Biochemist: The target is a PLA2c domain-containing protein from Hucho hucho, possibly just one domain: MASKEKIQLVDAGLKINSPYPPVLRTSRDVDLIISLDFSEGDPFETVISAKEYARQQKVPFPPVKESVREEKDHPRDCYVFEGRRPEEPTIMHMPLFNLQNCQGEEEIKKEREKYTTFQQHYGAPEIEHLLKKAKDNLKNNKCRILEQILLAVRRRKNRKFVAQ

The starting nanobody is: QVKLQESGGGLVQPGESLTLSCAVSVRVENLYSVGWYRQAPGKQREMVASIFNNGGIVYLDSVKGRFTVSRDNTKNTVKLQMNSLKPEDTAIYYCNAIGRLGLMHKHYWGQGTQVTVSS

In silico complex, binder last:
Amino acid sequence: MASKEKIQLVDAGLKINSPYPPVLRTSRDVDLIISLDFSEGDPFETVISAKEYARQQKVPFPPVKESVREEKDHPRDCYVFEGRRPEEPTIMHMPLFNLQNCQGEEEIKKEREKYTTFQQHYGAPEIEHLLKKAKDNLKNNKCRILEQILLAVRRRKNRKFVAQ
Amino acid sequence: QVKLQESGGGLVQPGESLTLSCAVSVRVENLYSVGWYRQAPGKQREMVASIFNNGGIVYLDSVKGRFTVSRDNTKNTVKLQMNSLKPEDTAIYYCNAIGRLGLMHKHYWGQGTQVTVSS
Repeated sequence: MASKEKIQLVDAGLKINSPYPPVLRTSRDVDLIISLDFSEGDPFETVISAKEYARQQKVPFPPVKESVREEKDHPRDCYVFEGRRPEEPTIMHMPLFNLQNCQGEEEIKKEREKYTTFQQHYGAPEIEHLLKKAKDNLKNNKCRILEQILLAVRRRKNRKFVAQ
Repeated sequence: QVKLQESGGGLVQPGESLTLSCAVSVRVENLYSVGWYRQAPGKQREMVASIFNNGGIVYLDSVKGRFTVSRDNTKNTVKLQMNSLKPEDTAIYYCNAIGRLGLMHKHYWGQGTQVTVSS
């Protein structure tokens, strides 16, 4: 298990809407952010907004190309935005509905609409469906997550070495 | 359900000021963010200013130093003070909030208020 104080996970449970800004205020202590995105519509809006927040607040943030928004209607299941400098965290961004867990743009659109419009409350089956989608995204990317954890540990060690 | 109502738009001369106000139907401190977007004819809607739940503020670069966003948690209002207005600031200004609907993040929008800056 990697160092818990160096890795911060965005909880998918009851806090699925945790915004980036609180995590970024402690970015010096964070080497890896795993973001499970439950955003309506554009799954990249949160990370692009976080990039702009970091720029204005002068907080380290990895490079994120605006062009990822071209994939907003057919996102992949995992995006890795690697930190270039030692102080920049790496972000693993996982859109809830994606080409891995949905059959194309039409199913993605249908799933998003089901959970963002005309719904006043969710029953247990809908909650279980959303949680299963999120869980499968993590399982399908288990090896990539472990790899990024190891890379984050190496970057922390290199940071201490260079700072001397 | 979050409802947003804007007021304060109008027609002004270049260099003048306007204050936009937005009444919010829920406690503003419980929202992920509140703020203002604008849309000029033929252009995409763009963020003008946002206040995040941790108090952090972000502005569109072209309005920094001229516009100030604020929230009043007692009155459940969000305001945009617009100083030194330019013709390029002409747009429909929308109050925006991001909150939760069930497990999902959702944008909520007001109806918009017109701001026109002309000589």

How does it sit on the target?

Structural biologist: It has no reliable pose. All structures and binding outcomes here are computed predictions, not measurements. Numbering runs sequentially along each chain, without an antibody scheme.

Biochemist: How would histidine in place of the binder's Val58, in loop CDR2, and tryptophan in place of Leu103, in CDR3, change the interaction?

Structural biologist: They are predicted to weaken it. With neither design reliably placed, contacts cannot explain why.

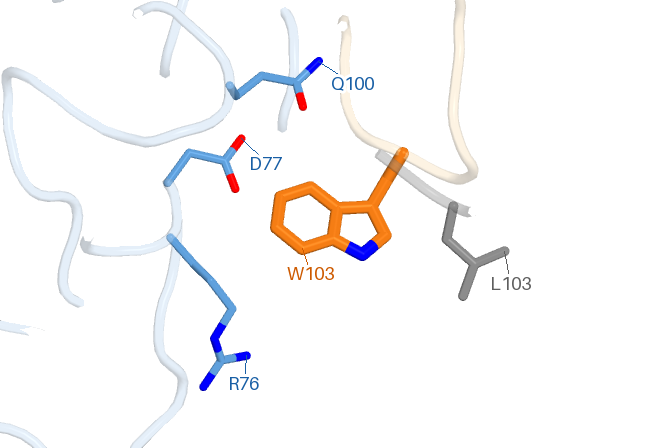
Tryptophan (orange) in place of Leu103 (gray), with the old binder overlaid on the new pose near target Arg76, Asp77 and Gln100 (blue). These views use one predicted model apiece and draw its polar contacts as dashes; some don't hold up in repeat predictions, and the text doesn't count them.

Biochemist: Do phenylalanine in place of Tyr32, in CDR1, and alanine in place of Gly56, in CDR2, make the starting design a weaker binder?

Structural biologist: Yes, weaker in the prediction, and still without a pose to interpret.

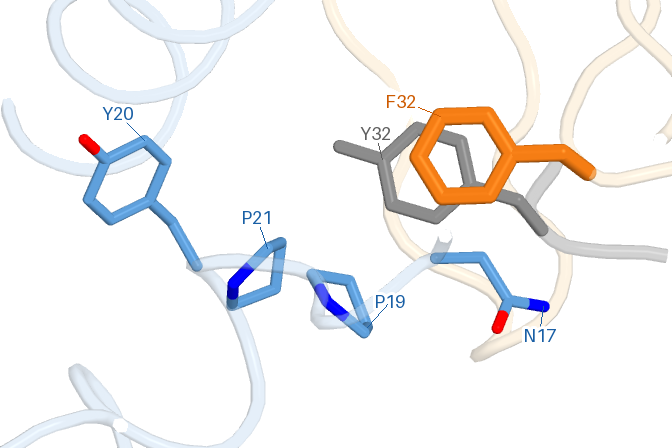
Phenylalanine in place of Tyr32, near target Pro19, Tyr20 and Pro21.

Biochemist: What verdict would you give tryptophan in place of Phe52, in CDR2, with isoleucine in place of Leu101, in CDR3?

Structural biologist: Favourable; predicted binding goes up, making this mutant the current lead. A credible pose appears, with Trp52 against target Pro19, Pro21 and Tyr53, and Ile101 against target Phe38. A broad indole suits proline and aromatic rings, though either substitution could be responsible.

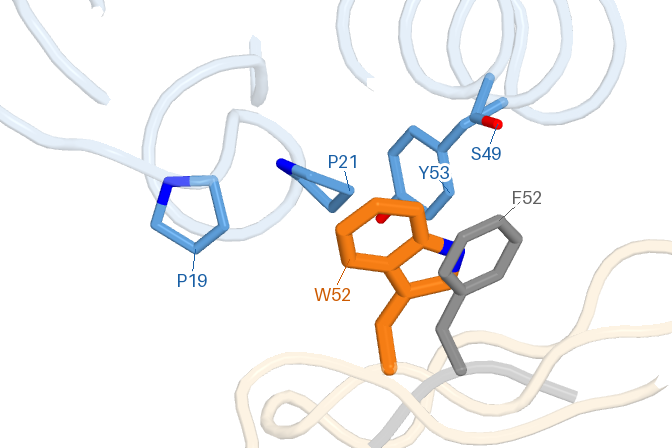
Tryptophan in place of Phe52, near target Pro19, Pro21 and Tyr53.

Biochemist: In CDR2, Asn54 rests on target Pro22 and hydrogen-bonds to Tyr53; in CDR3, Arg100 grazes target Asn17. What would leucine in place of Asn54 and tyrosine in place of Arg100 do?

Structural biologist: They would greatly weaken modelled binding, leaving the pose uncertain. Leucine's side chain cannot hydrogen-bond, which may contribute.

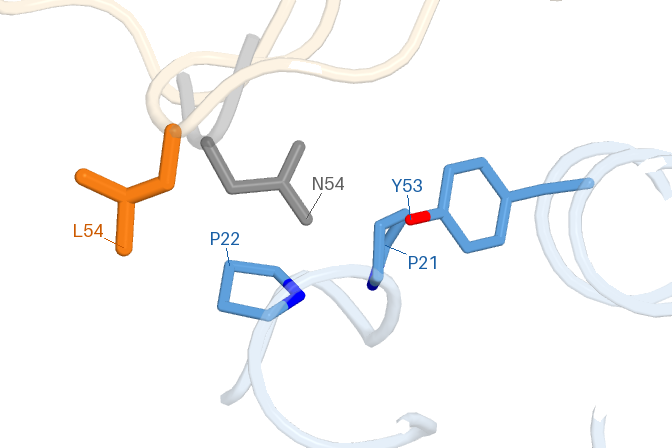
Leucine in place of Asn54, overlaid on the earlier pose near target Pro22 and Tyr53.

Biochemist: In CDR3, Ile98 brushes target Thr46, and Gly102 makes a backbone hydrogen bond to target Asn17. Is binding weaker with aspartate in place of Asn54 and leucine in place of both Ile98 and Gly102?

Structural biologist: Not weaker; predicted stronger, in fact, so this becomes the current lead. Asp54 keeps the bond to target Tyr53 and forms a salt bridge with Arg25. Leu98 remains peripheral, while Leu102 trades the backbone bond for packing against target Leu130. Framework Tyr37 gains a hydrogen bond to target Glu45. Charge pairing and hydrophobic burial may both help.

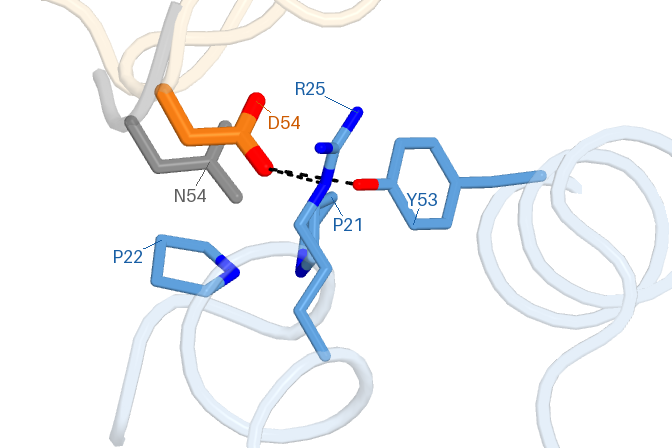
Aspartate in place of Asn54, near target Arg25 and Tyr53.

Biochemist: Further along CDR3, Leu103 has a backbone hydrogen bond to target Asn17. His105 bonds to target Ser35 and pairs backbones with Leu36 and Phe38. Lys106 lies against that phenylalanine and bonds to its backbone. Your verdict on isoleucine in place of Leu103, glutamine in place of His105 and glycine in place of Lys106?

Structural biologist: Very unfavourable; computed binding drops sharply, with no dependable pose. Glycine's flexibility or isoleucine's branching might disturb the backbone pairing.

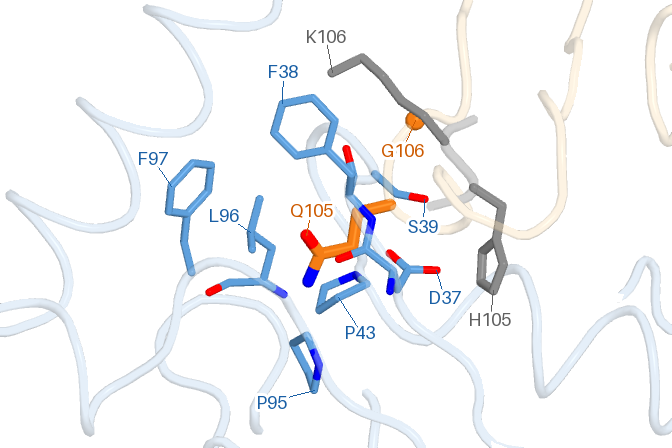
Glutamine in place of His105 and glycine in place of Lys106, overlaid on the earlier pose near target Asp37, Phe38 and Ser39.

Biochemist: Binder Met104 nestles against target Leu36, Phe38 and Leu96. How would valine in place of Met104, tyrosine in place of salt-bridging Asp54 and serine in place of peripheral Arg100 affect binding?

Structural biologist: They are expected to weaken it greatly, and the pose becomes unreliable. Tyrosine lacks the charge and valine has less reach into the hydrophobic patch; either could matter.

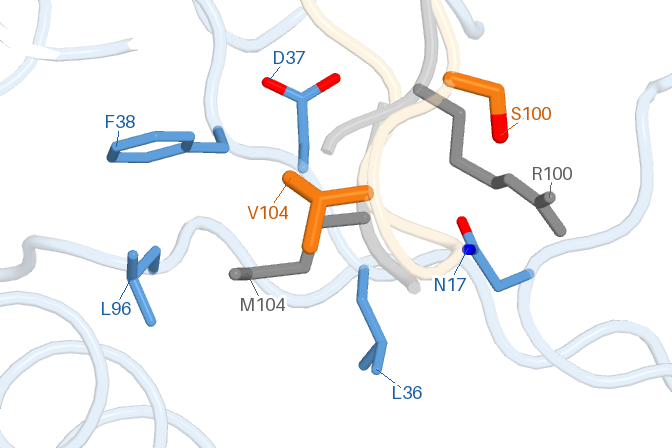
Valine in place of Met104 and serine in place of Arg100, overlaid on the earlier pose near target Asn17, Leu36, Phe38 and Leu96.

Biochemist: Ile57 skims target Gln56 and Gln57, Val58 meets target Glu52, Tyr53 and Gln56, and Ile101 meets target Phe38 and Tyr122. Does threonine in place of both Ile57 and Val58, with asparagine in place of Ile101, make a weaker binder?

Structural biologist: Yes, far weaker by prediction. The pose shifts. Thr57 and Asn101 gain hydrogen bonds to target Gln57 and Gln119 respectively, but position 101 loses its aromatic partners, Thr58 leaves target Glu52, and Tyr37 leaves target Glu45. The new bonds apparently cannot repay those losses.

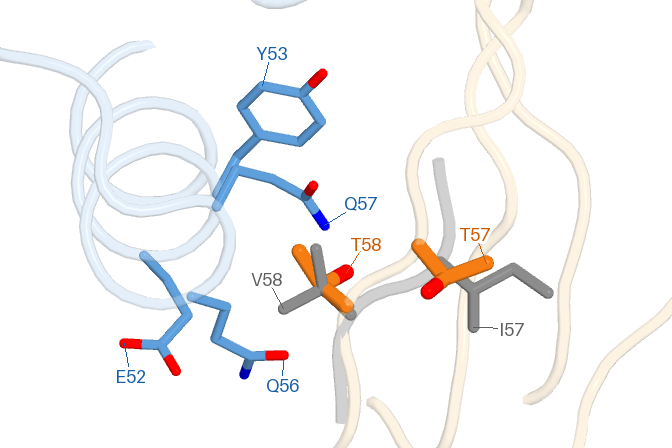
Threonine in place of both Ile57 and Val58, near target Glu52, Tyr53, Gln56 and Gln57.

Biochemist: Trp52 now sits against target Pro21, Ser49 and Tyr53, and Tyr59 has a backbone hydrogen bond to target Gln56. How do you judge serine in place of Trp52 with lysine in place of Tyr59?

Structural biologist: Unfavourable; predicted binding falls steeply, and no trustworthy pose remains. Losing the indole's broad surface is the likelier cause, though it isn't isolated.

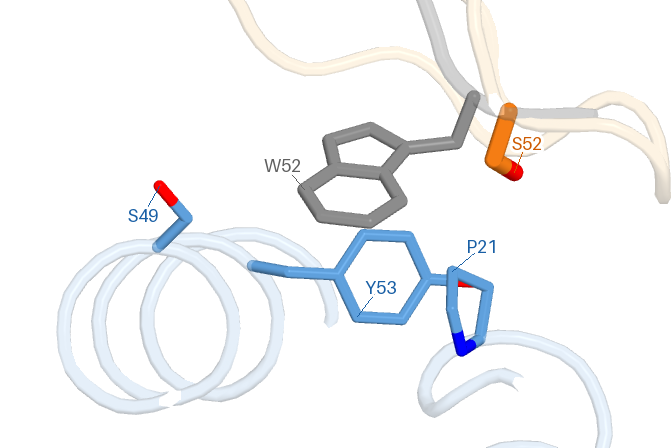
Serine in place of Trp52, near target Pro21, Ser49 and Tyr53.

Biochemist: Back at the stretch pairing with target Leu36 and Phe38, how would glutamine in place of His105 and alanine in place of Lys106 change the interaction?

Structural biologist: They likely wouldn't, by the prediction, so the current lead stays. Gln105 preserves the pairing and touches target Tyr20, while Ala106 still meets target Phe38. This suggests glutamine alone did not cause the earlier drop.

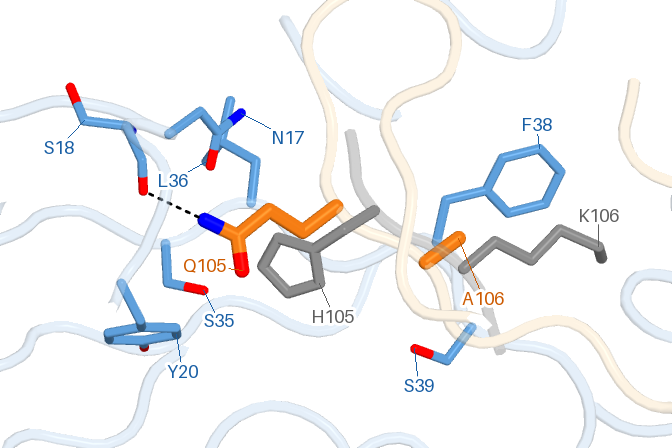
Glutamine in place of His105 and alanine in place of Lys106, near target Tyr20, Leu36 and Phe38.

Biochemist: His107 contacts target Ser39, Glu45 and Thr46. Is binding weaker with asparagine in place of His107 plus, in that paired stretch, leucine in place of Met104 and phenylalanine in place of His105?

Structural biologist: Not weaker, just about equivalent as modelled, and not carried forward. Phe105 keeps the pairing, and Asn107 hydrogen-bonds to target Ser39 and Thr46. However, Leu104 misses target Leu96 and Tyr37 loses target Glu45, so gains and losses may cancel.

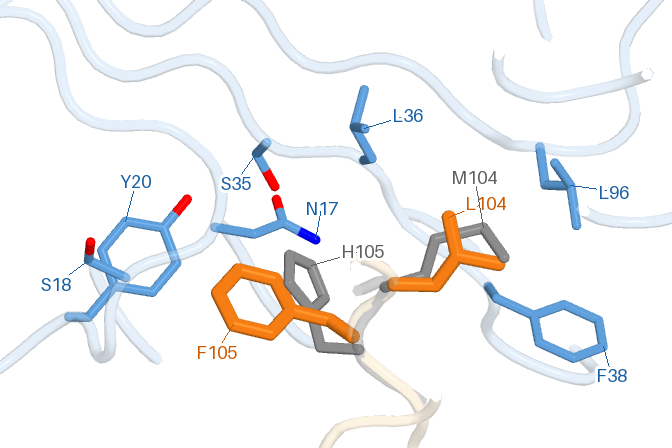
Phenylalanine in place of His105 and leucine in place of Met104, near target Tyr20, Leu36, Phe38 and Leu96.

Biochemist: And your verdict on serine in place of that same His107, with valine in place of Arg100, which scarcely reaches target Asn17?

Structural biologist: Very favourable; predicted binding rises greatly, and this is now the current lead. Val100 packs against target Pro19. Ser107 keeps the backbone bond to target Ser39 and adds another hydrogen bond there, while Tyr32 settles onto target Tyr20 and Pro21. Smaller side chains may let the loops seat more closely.

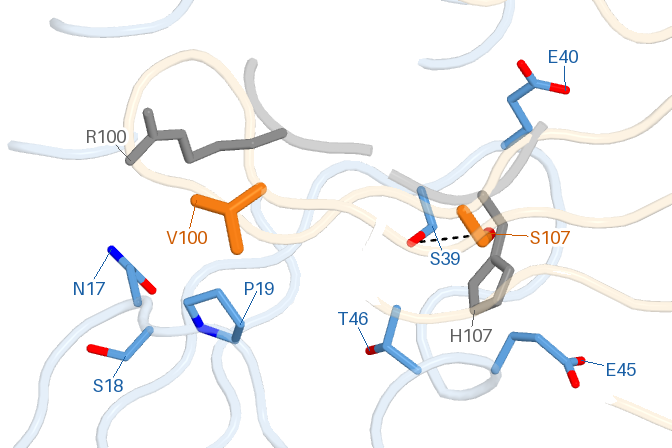
Serine in place of His107 and valine in place of Arg100, near target Pro19, Ser39 and Glu45.

Biochemist: His105 now touches target Asn17, Tyr20, Ser35, Asp37 and Thr46, and bonds to Ser18's backbone. What would glutamine in place of His105 and leucine in place of Val100 do?

Structural biologist: They would weaken computed binding. Gln105 retains only the backbone pairing, Leu100 moves from target Pro19 to Asn17, and Tyr32 loses its new packing. Since glutamine is tolerated in an earlier mutant, leucine's bulk or the changed surroundings may be responsible.

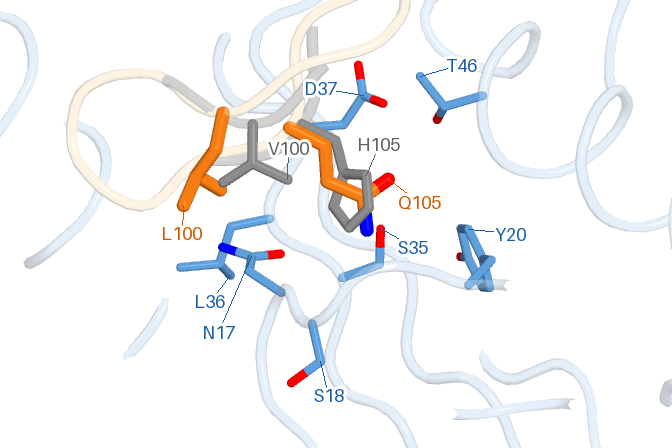
Glutamine in place of His105 and leucine in place of Val100, near target Asn17, Ser18 and Tyr20.

Biochemist: Tyr59 still bonds to target Gln56, and Lys106 to target Phe38. Do arginine in place of Tyr59 and alanine in place of Lys106 weaken binding?

Structural biologist: No, it is predicted to be stronger, and this becomes the current lead. Arg59 keeps the backbone bond; Ala106 loses lysine's hydrogen bond but stays against target Phe38. Binder Gln1, Asp54 and Tyr108 pick up packing with target Gln119, Arg25 and Thr117 respectively. The substituted residues' own contacts don't explain the gain.

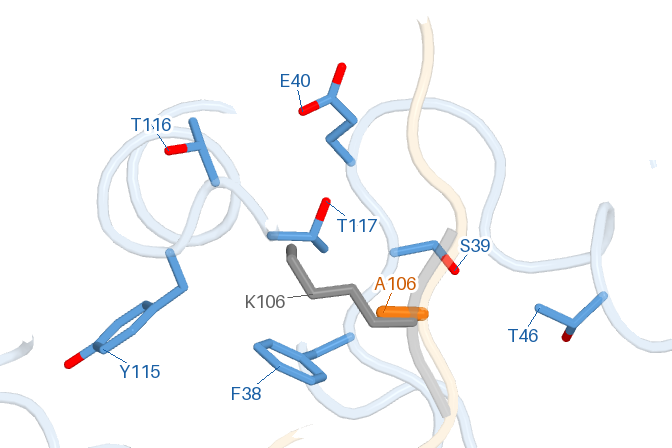
Alanine in place of Lys106, near target Phe38, Ser39 and Thr117.

Biochemist: In CDR2, Asn53 lightly touches target Pro19, Pro21 and Pro22. How do you rate histidine in place of Asn53 with proline in place of Ala106, beside target Phe38?

Structural biologist: Unfavourable; expected binding drops greatly, without a convincing pose. Proline may distort the paired backbone, or histidine may crowd the target's prolines.

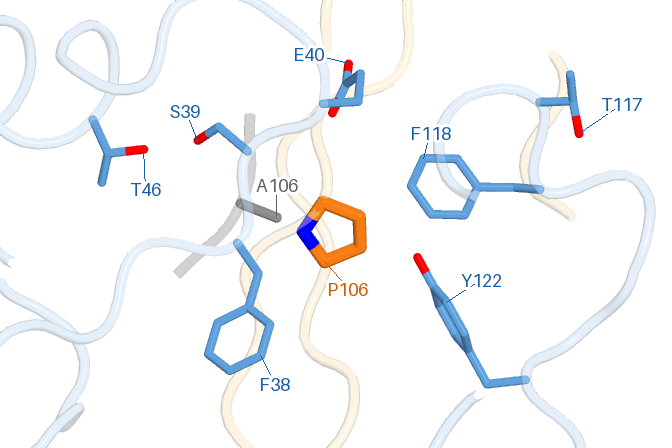
Proline in place of Ala106, near target Phe38, Ser39 and Phe118.

Biochemist: His105 retains its Ser18 bond and backbone pairing with the target, and Tyr108 rests on target Thr117 and Phe118. How would tyrosine in place of His105 and leucine in place of Tyr108 change things?

Structural biologist: Predicted binding stays about the same, so the current lead stands. Tyr105 keeps those bonds and packs broadly, while Leu108 holds only target Phe118, and Ile101 loses target Phe38. These changes may offset each other.

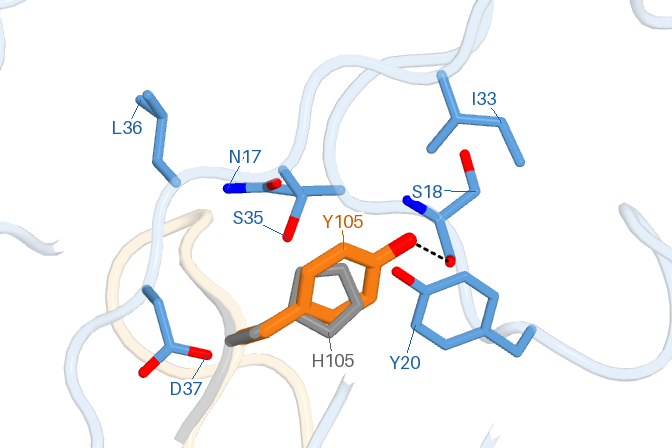
Tyrosine in place of His105, near target Ser18, Tyr20 and Ser35.

Biochemist: Which design comes out best overall?

Structural biologist: The one carrying Trp52, Asp54, Arg59, Leu98, Val100, Ile101, Leu102, Ala106 and Ser107, predicted to bind far better than the start: QVKLQESGGGLVQPGESLTLSCAVSVRVENLYSVGWYRQAPGKQREMVASIWNDGGIVRLDSVKGRFTVSRDNTKNTVKLQMNSLKPEDTAIYYCNALGVILLMHASYWGQGTQVTVSS

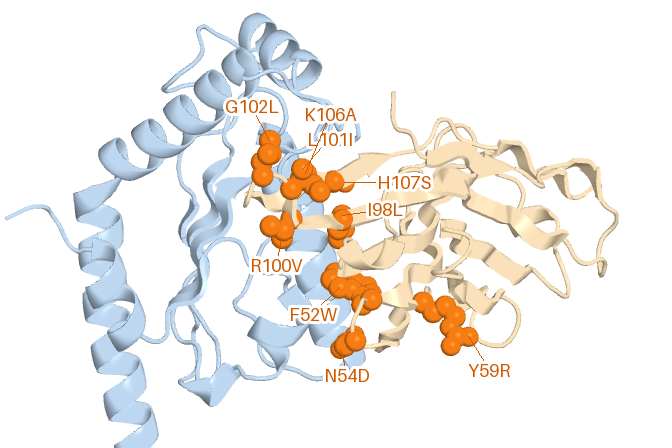
The final complex, with the target pale blue, the binder pale orange and side chains that differ from the start as orange spheres.

Biochemist: So what does this target want from a binder?

Structural biologist: The predictions favour a CDR3 whose backbone at 105 pairs with target Leu36 and Phe38. Histidine or another aromatic fits there, while glutamine is less dependable. Around it they favour hydrophobic side chains: compact Val100 on target Pro19, Ile101 on target Phe38, Leu102 on target Tyr122 and Leu130, and long Met104 reaching target Leu36 and Leu96. Small alanine and serine suit 106 and 107.

In CDR2, they favour a large aromatic at 52 against target Pro21 and Tyr53, an acid at 54 facing target Arg25, and nonpolar packing at 58. Binder Tyr32 and Tyr37 extend the interface.

They argue against glycine or proline at 106, polar residues at 58 and 101, much smaller ones at 52 and 104, and bulky uncharged ones at 54. Because the substitutions come in groups, each of these preferences remains an inference.